# Side-chain swaps in a nanobody against an Amycolatopsis DUF3558 protein

The target is a DUF3558 domain-containing protein from Amycolatopsis, possibly a single domain of it: MDPCSLLDPADRSTAGLNVLGVAKEINGARACDWTVPATFGVTITVDERNGLADLEVARKTATKTKVGGRDALKVADKKAADGTCAVLLGMGEKASVQIDVSNTNFTDTPLACERAVTVAGLAEPKLP

The starting nanobody, numbered sequentially along its chain, is: EVQLVESGGGLVQAGGSLRLSCVASGISIINQPMAWYRQPPGNERDWVATIIPDKPTYADSVKGRFTVSRDNAKNTLYLQMNSLEPEDTATYYCWDMVYDIWGQGTLVTVSS

In silico complex, binder last:
Amino acid sequence: MDPCSLLDPADRSTAGLNVLGVAKEINGARACDWTVPATFGVTITVDERNGLADLEVARKTATKTKVGGRDALKVADKKAADGTCAVLLGMGEKASVQIDVSNTNFTDTPLACERAVTVAGLAEPKLP
Amino acid sequence: EVQLVESGGGLVQAGGSLRLSCVASGISIINQPMAWYRQPPGNERDWVATIIPDKPTYADSVKGRFTVSRDNAKNTLYLQMNSLEPEDTATYYCWDMVYDIWGQGTLVTVSS
């Protein structure tokens, strides 16, 4: 699955991503990165080998949630207040998608979460 | 203090229509990812619809019958329910997906 295909042009406009995605690899997983200069960045990583239950990330900062009918985790370290938020979407028991948002204004974690949930909701209908 | 308050539920005959409202206070929901869920009697909450921010998606069981929308001037989310069926009987909840805030719910009963 190509992570850059998870946001079509209309989705990118809705998410404020008026930039082209850059394909990359993170720890052996395919990813796509969108960087809006001086504003924020979004990375979508597709993990075809680990479902939500398999991930070690952020148990103490993770909240169970839903995106549509799909199980998800929202991950933010509100104590660190670093302007980042992630949403992890399940793709069955053995795969997942991670959306990471990082704001250049490091004090606004709620905005990072708004952006992460927005991107997750736009990408989710494209997942099996 | 942040609250979501649903209203507009009630008793309606099959084939009828209702419009549910969800009024937010203490936060702006104007651009927030928002959702509607429902809990049928004796069952778990089921997803009904999501709007992010202007793009709605719907559960298959309600597509073509239900429409989610918002009124920015009133800080209010709506669920228009048409062609209601007895299986739509449930308590309906709105949900702010960013802050994880649920309303108290409004009961919809659809009689045959």

All structures and outcomes here are computed, with each swap judged by how a prediction rates the interface, and nothing is measured.

## P53A + M97E

What happens with alanine in the binder's CDR2 loop and glutamate in its CDR3? The modelled interface deteriorates, and the starting design stays.

Originally, P53 rests against target T14, while M97 lies on target V117 and hydrogen-bonds through its backbone to target K74. The mutant has no reliable placement, so its contacts cannot be read. A charge beside the nonpolar V117 is a plausible cost, but this pair cannot separate the swaps.

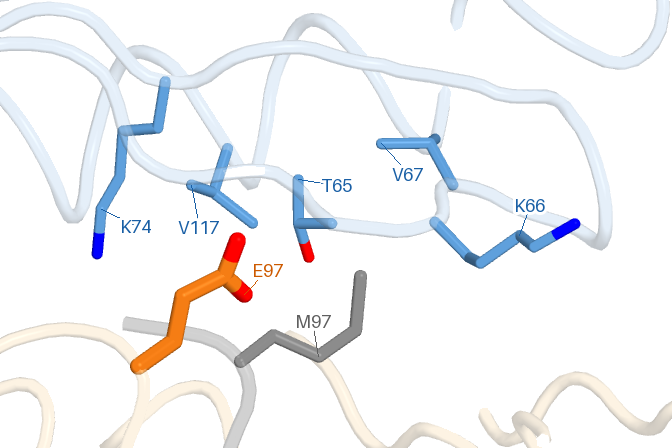
M97E near target T65, K66, V67, K74 and V117, with the old side chain gray, the new one orange and target residues blue. The close-ups each come from a single predicted structure, whose polar contacts are dashed; the description keeps to bonds found in a majority of the models.

## P33L

How does leucine do in place of this CDR1 proline? The mutant comes out far behind in the prediction and is dropped.

Binder P33 sits against V117 on a target helix, whereas the leucine version finds no convincing pose. Proline is compact and restricts the backbone, so its replacement may crowd the helix or loosen the loop.

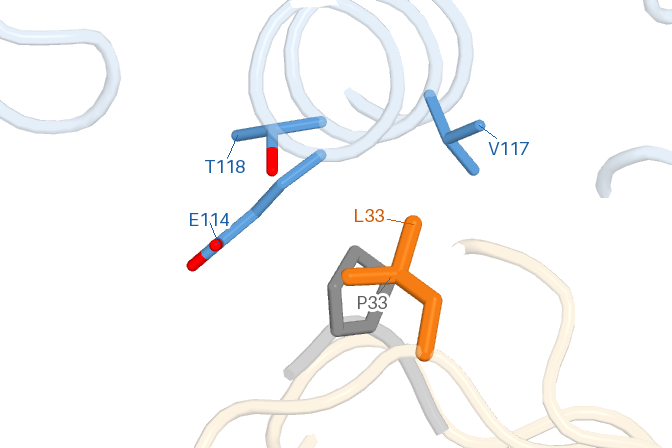
P33L beside target E114, V117 and T118.

## V98Y + D100N

What if CDR3 takes a tyrosine and an asparagine? This is a much poorer predicted binder, and neither swap is kept.

Binder V98 nestles against target C113 and E114, with a backbone hydrogen bond to K74, and binder D100 forms a salt bridge with that same lysine. The mutant cannot be placed with confidence. Tyrosine may be too large for the valine's space, and asparagine lacks the charge a salt bridge needs, so either could be responsible.

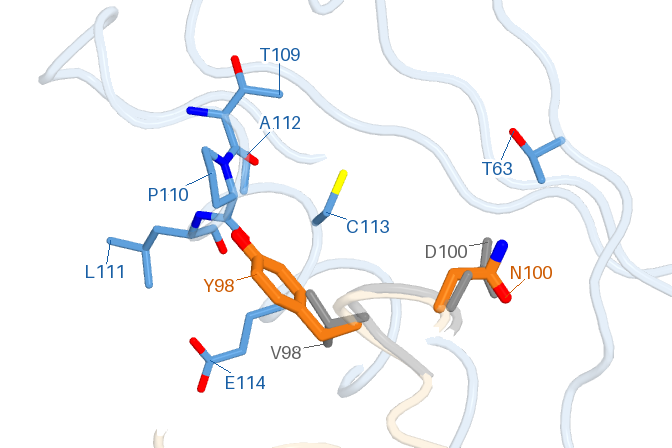
V98Y + D100N laid onto the earlier design's pose, near target T63, P110, C113 and E114.

## Y99E + D100Y

Can the acid and the aromatic ring trade places in CDR3? By the score the result is far inferior, so the starting design remains.

Binder Y99 only grazes target P110, while D100 pairs with target K74. No dependable pose emerges after the exchange. The loop's net charge is unchanged, which suggests that the placement of the charge or the rings matters.

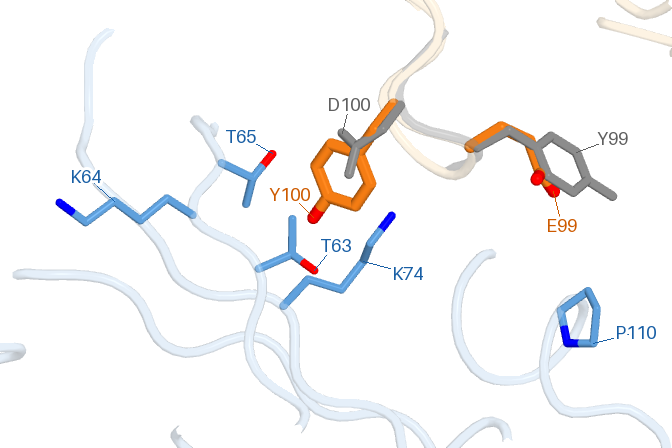
Y99E + D100Y laid onto the earlier design's pose, near target T63, K64, T65, K74 and P110.

## I52L + K55S

What do leucine and serine do in CDR2? The prediction is essentially unchanged, and the swaps are not adopted.

Binder L52 keeps isoleucine's contacts with target T118 and G121 and adds L122. S55 gives up lysine's salt bridge to target D11 and merely brushes T14 and L122. Either that bridge contributes little, or the extra nonpolar contact offsets its loss.

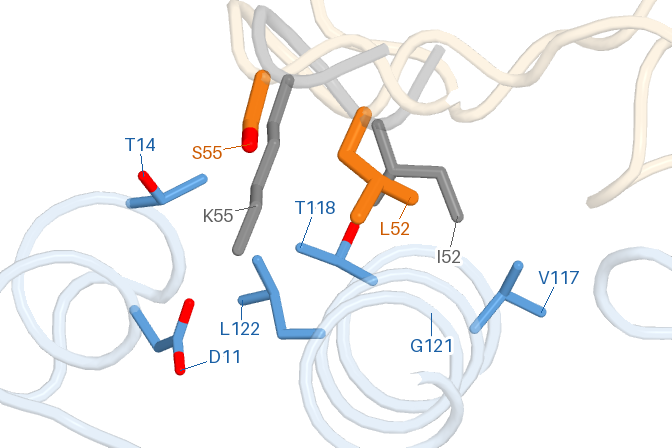
I52L + K55S among target D11, T14, V117, T118, G121 and L122.

## M97Y

How does tyrosine compare with methionine at this CDR3 position? The modelled interface improves, making this the best design so far.

Binder Y97 preserves the contact with target V117 and the backbone hydrogen bond to K74. It also lies against T65 and hydrogen-bonds to the backbone of K66, both on a target strand. Nearby, binder P33 gains contact with target E114. The gain belongs to this lone swap, probably because the ring spans helix and strand while its hydroxyl supplies a polar anchor.

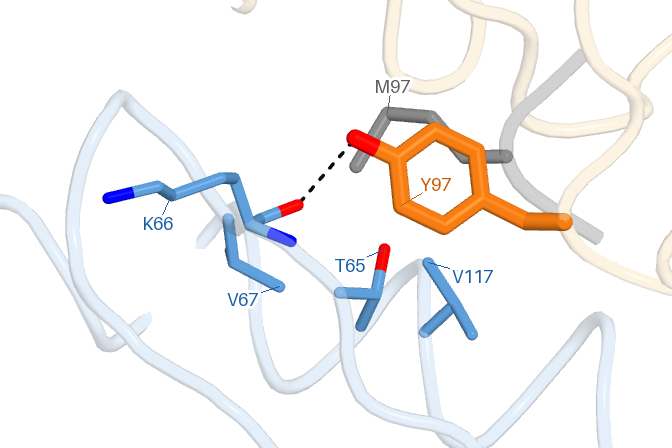
M97Y beside target T65, K66, V67 and V117.

## V98H + D100E

With Y97 in place, what do histidine and a longer acid bring to CDR3? The mutant is predicted to bind far more weakly and is set aside.

In the best design so far, binder V98 fits against target P110 and E114, while D100 hydrogen-bonds to T63 and pairs with K74 and K78. The mutant's position is too uncertain to interpret. Glutamate preserves the charge, so suspicion falls on histidine, which, like the earlier tyrosine, puts a ring where a small valine was.

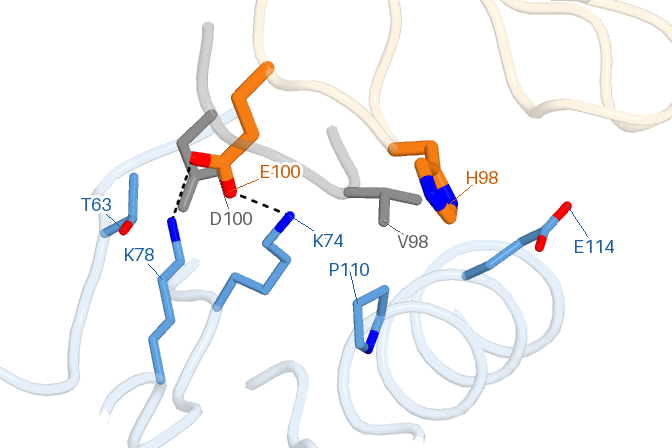
V98H + D100E near target T63, K74, K78, P110 and E114.

## Q32N + Y97M

What follows from shortening a CDR1 amide while restoring methionine in CDR3? The mutant comes out behind in the prediction, and Y97 stays.

Binder residue 32 hardly reaches target E114 in either form. M97 retains V117 but loses tyrosine's links to target T65, K66 and K74. Binder P33, W47 and I52 also lose contact with target E114, K66 and V117, respectively. The reversal at 97 is the likelier cause, since it undoes a gain seen in isolation.

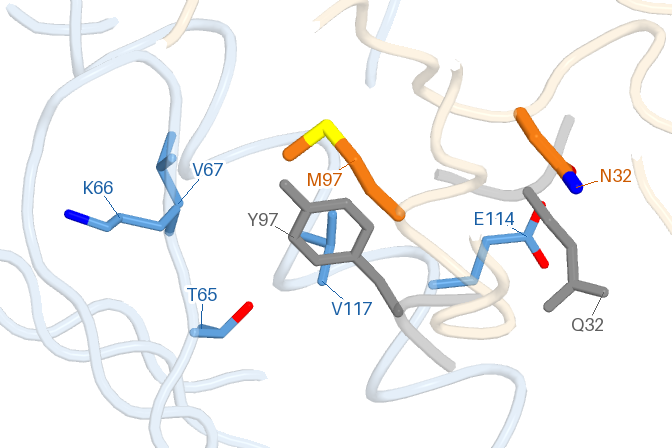
Q32N + Y97M near target T65, K66, V67, E114 and V117.

## P33N

Does a small polar residue suit this CDR1 position? The modelled interface deteriorates sharply, and proline is retained.

Binder P33 lies against target E114 and V117, but with asparagine the model settles on no trustworthy pose. Both a nonpolar and a polar replacement now fare badly, which points to proline's particular shape or backbone restraint.

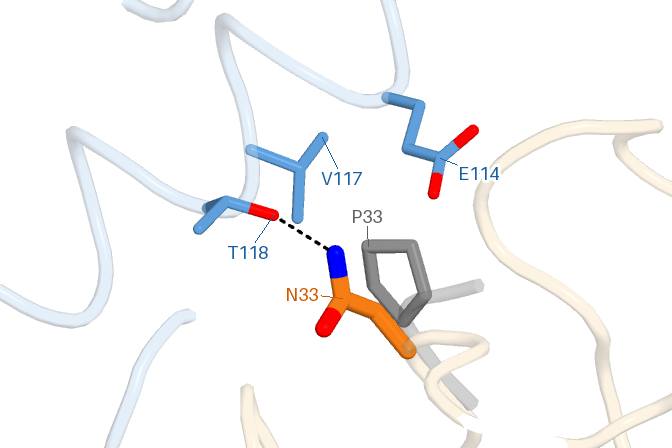
P33N beside target E114, V117 and T118.

## Q32V + T57F

How about more hydrophobic residues in CDR1 and CDR2? This mutant is a better predicted binder and becomes the best design so far.

Binder V32, like glutamine, only skims target E114. F57 sits on G68 in a target loop, as threonine did, and binder P33 loses its E114 contact. These contacts do not explain the gain. A flat ring may cover the exposed backbone of a glycine better, but neither swap is tested alone.

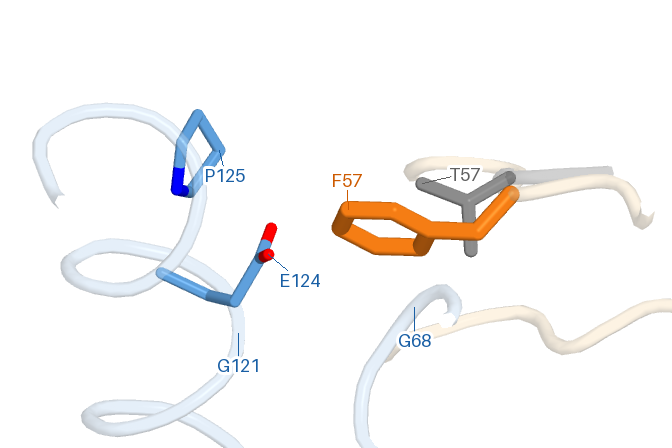
T57F near target G68, G121, E124 and P125.

## P53A + D100E

What happens when this CDR2 alanine and CDR3 glutamate are combined? The mutant is superior by the score, and both swaps are carried forward.

Binder residue 53 stays marginal, with alanine lightly touching target T14 and T118. E100 keeps the salt bridges to target K74 and K78, lies against K74 and T63, and hydrogen-bonds to T63. The longer acid may reach this basic patch more comfortably, although aspartate also met T63 in an earlier model and the credit cannot be divided.

Each swap appeared earlier in a losing pair. That shifts suspicion toward their partners then, M97E and V98H, though the surrounding sequence has since changed.

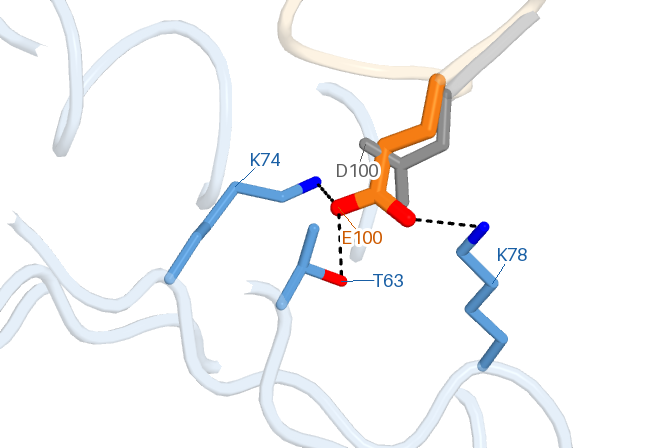
D100E beside target T63, K74 and K78.

## I30S + D54S

Does a serine in each of CDR1 and CDR2 matter? The prediction barely moves, and the best design so far stands.

Neither binder position holds a lasting contact with the target, before or after. Removing a hydrophobic group and a charge here apparently leaves the interface undisturbed.

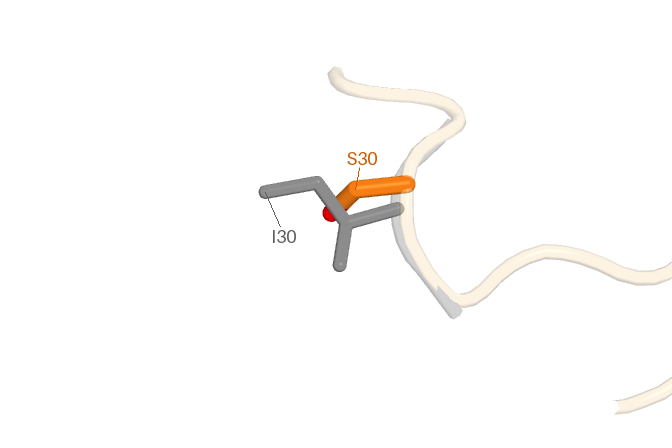
I30S, with no target residue close enough to be drawn.

## W95Q + Y97W

What if CDR3 gives up tryptophan at 95 and gains one at 97? The result is far inferior by the score and is discarded.

Binder W95 rests on target T65, whereas Q95 makes no persistent contact. W97 lies across target V67, G68, V117 and G121, without tyrosine's T65 contact or the hydrogen bonds to K66 and K74.

The surroundings rearrange too. Binder W47 leaves target K66, and I52 moves from V117 and T118 toward L122, while binder Y37 bonds to the G68 backbone and K55 pairs with D11. These new contacts evidently do not compensate, perhaps because both swaps loosen the hold on the strand around T65.

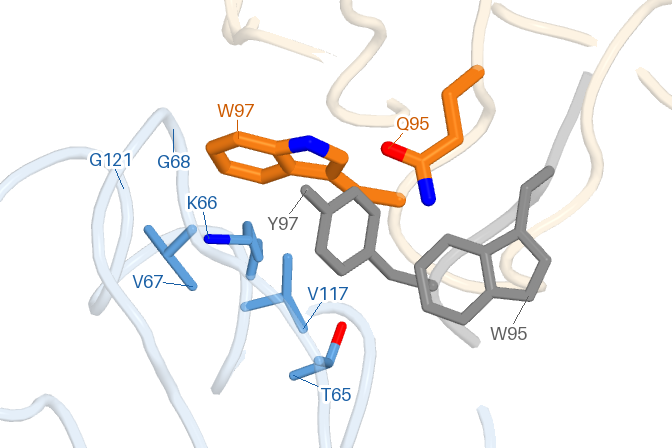
W95Q + Y97W near target T65, K66, V67, G68, V117 and G121.

## D54S

What does this CDR2 serine do alone? The mutant is level with the best design so far in the prediction, and D54 stays.

Neither side chain engages the target steadily. Together with the double serine mutant, this suggests that binder positions 30 and 54 are each tolerant, with no large opposing effects hidden in the pair.

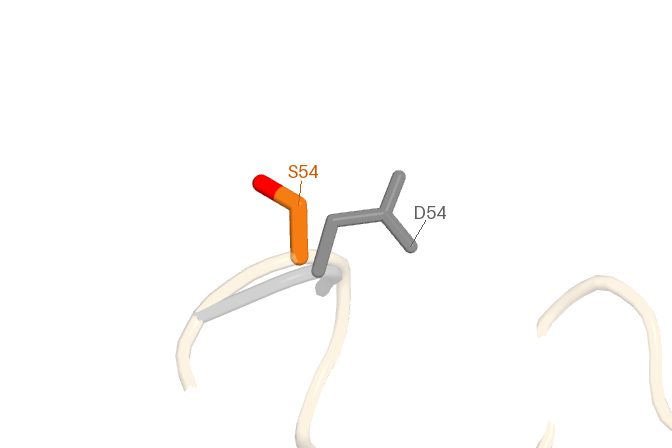
D54S, with no target residue close enough to be drawn.

## N31Y + Y99D

How does the design respond to adding a tyrosine in CDR1 and trading one for aspartate in CDR3? Predicted binding is much weaker, so neither swap is kept.

Binder N31 brushes target E114 and T118, and Y31 only brushes E114. Y99, which by now lies against target P110, becomes an aspartate that scarcely reaches K78. Binder K55 regains its salt bridge to target D11. Aromatic rings stack well on proline, so losing that cover is a plausible cause, though an acid at 99 is never tested alone.

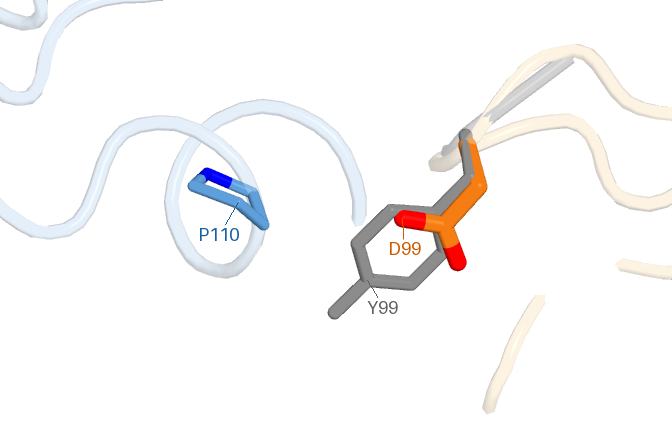
Y99D beside target P110.

## A53K + Y97M

What comes of lysine in CDR2 together with methionine in CDR3? The mutant is a poorer predicted binder and is not carried forward.

Binder K53 goes beyond alanine's light touch, lying on target T14 and hydrogen-bonding to its backbone. M97 again keeps only V117, losing T65, K66 and K74. Binder W47, I52 and F57 lose target K66, V117 and G68, respectively, while binder P33, Y37 and K55 pick up T118, G68 and D11. As before, the missing tyrosine is the likelier cause, and lysine's own effect is unresolved.

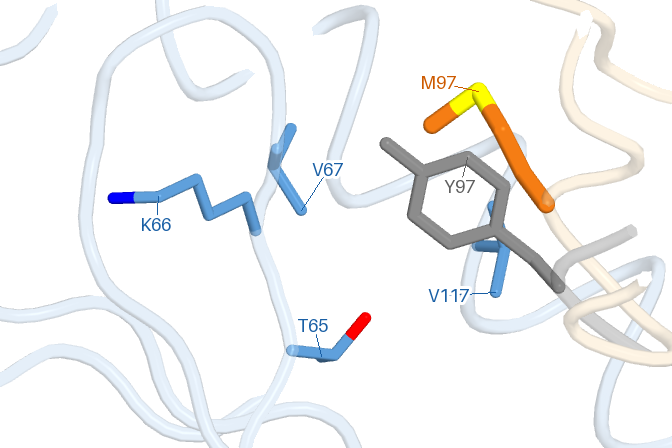
Y97M beside target T65, K66, V67 and V117.

## What the predictions favor

The best design overall carries Q32V + P53A + T57F + M97Y + D100E. Its interface is confidently modelled, and it comes out far ahead of the start in the prediction.

Its sequence is: EVQLVESGGGLVQAGGSLRLSCVASGISIINVPMAWYRQPPGNERDWVATIIADKPFYADSVKGRFTVSRDNAKNTLYLQMNSLEPEDTATYYCWDYVYEIWGQGTLVTVSS

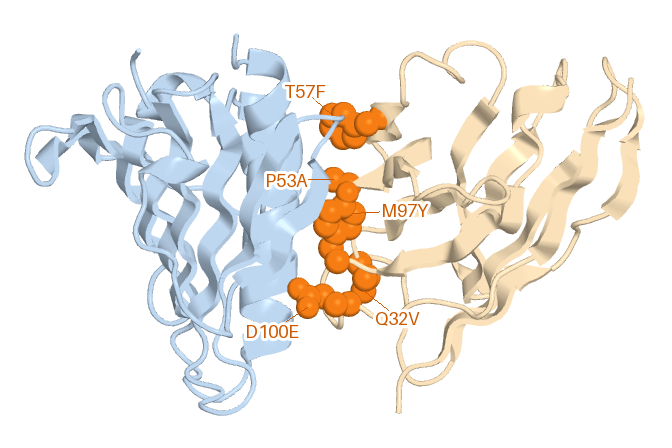
The whole final complex, with the target pale blue, the binder pale orange and side chains that differ from the start as orange spheres.

The predictions favor a CDR3 that joins the target's strands to its neighboring helix. The clearest preference is tyrosine at binder position 97, covering target T65 and V117 and hydrogen-bonding to the K66 and K74 backbone or side-chain groups within reach. Around it, the favored design has aromatic W95 on target T65, small V98 against P110 and E114, aromatic Y99 on P110, and an acid at 100, here glutamate, facing T63, K74 and K78.

Largely nonpolar side chains complete the interface. Binder P33 meets target V117, I52 lies along V117, T118 and G121, framework W47 covers K66, G68 and G69, and F57 spans G68, G121 and P125 in the final model. Binder positions 30 and 54 tolerate serine, and the salt bridge to target D11 appears dispensable.

The predictions argue most directly against replacing P33 or returning Y97 to methionine. Paired swaps also warn, less conclusively, against glutamate or tryptophan at 97, rings at 98, acids at 99, and the loss of either W95 or the negative charge at 100.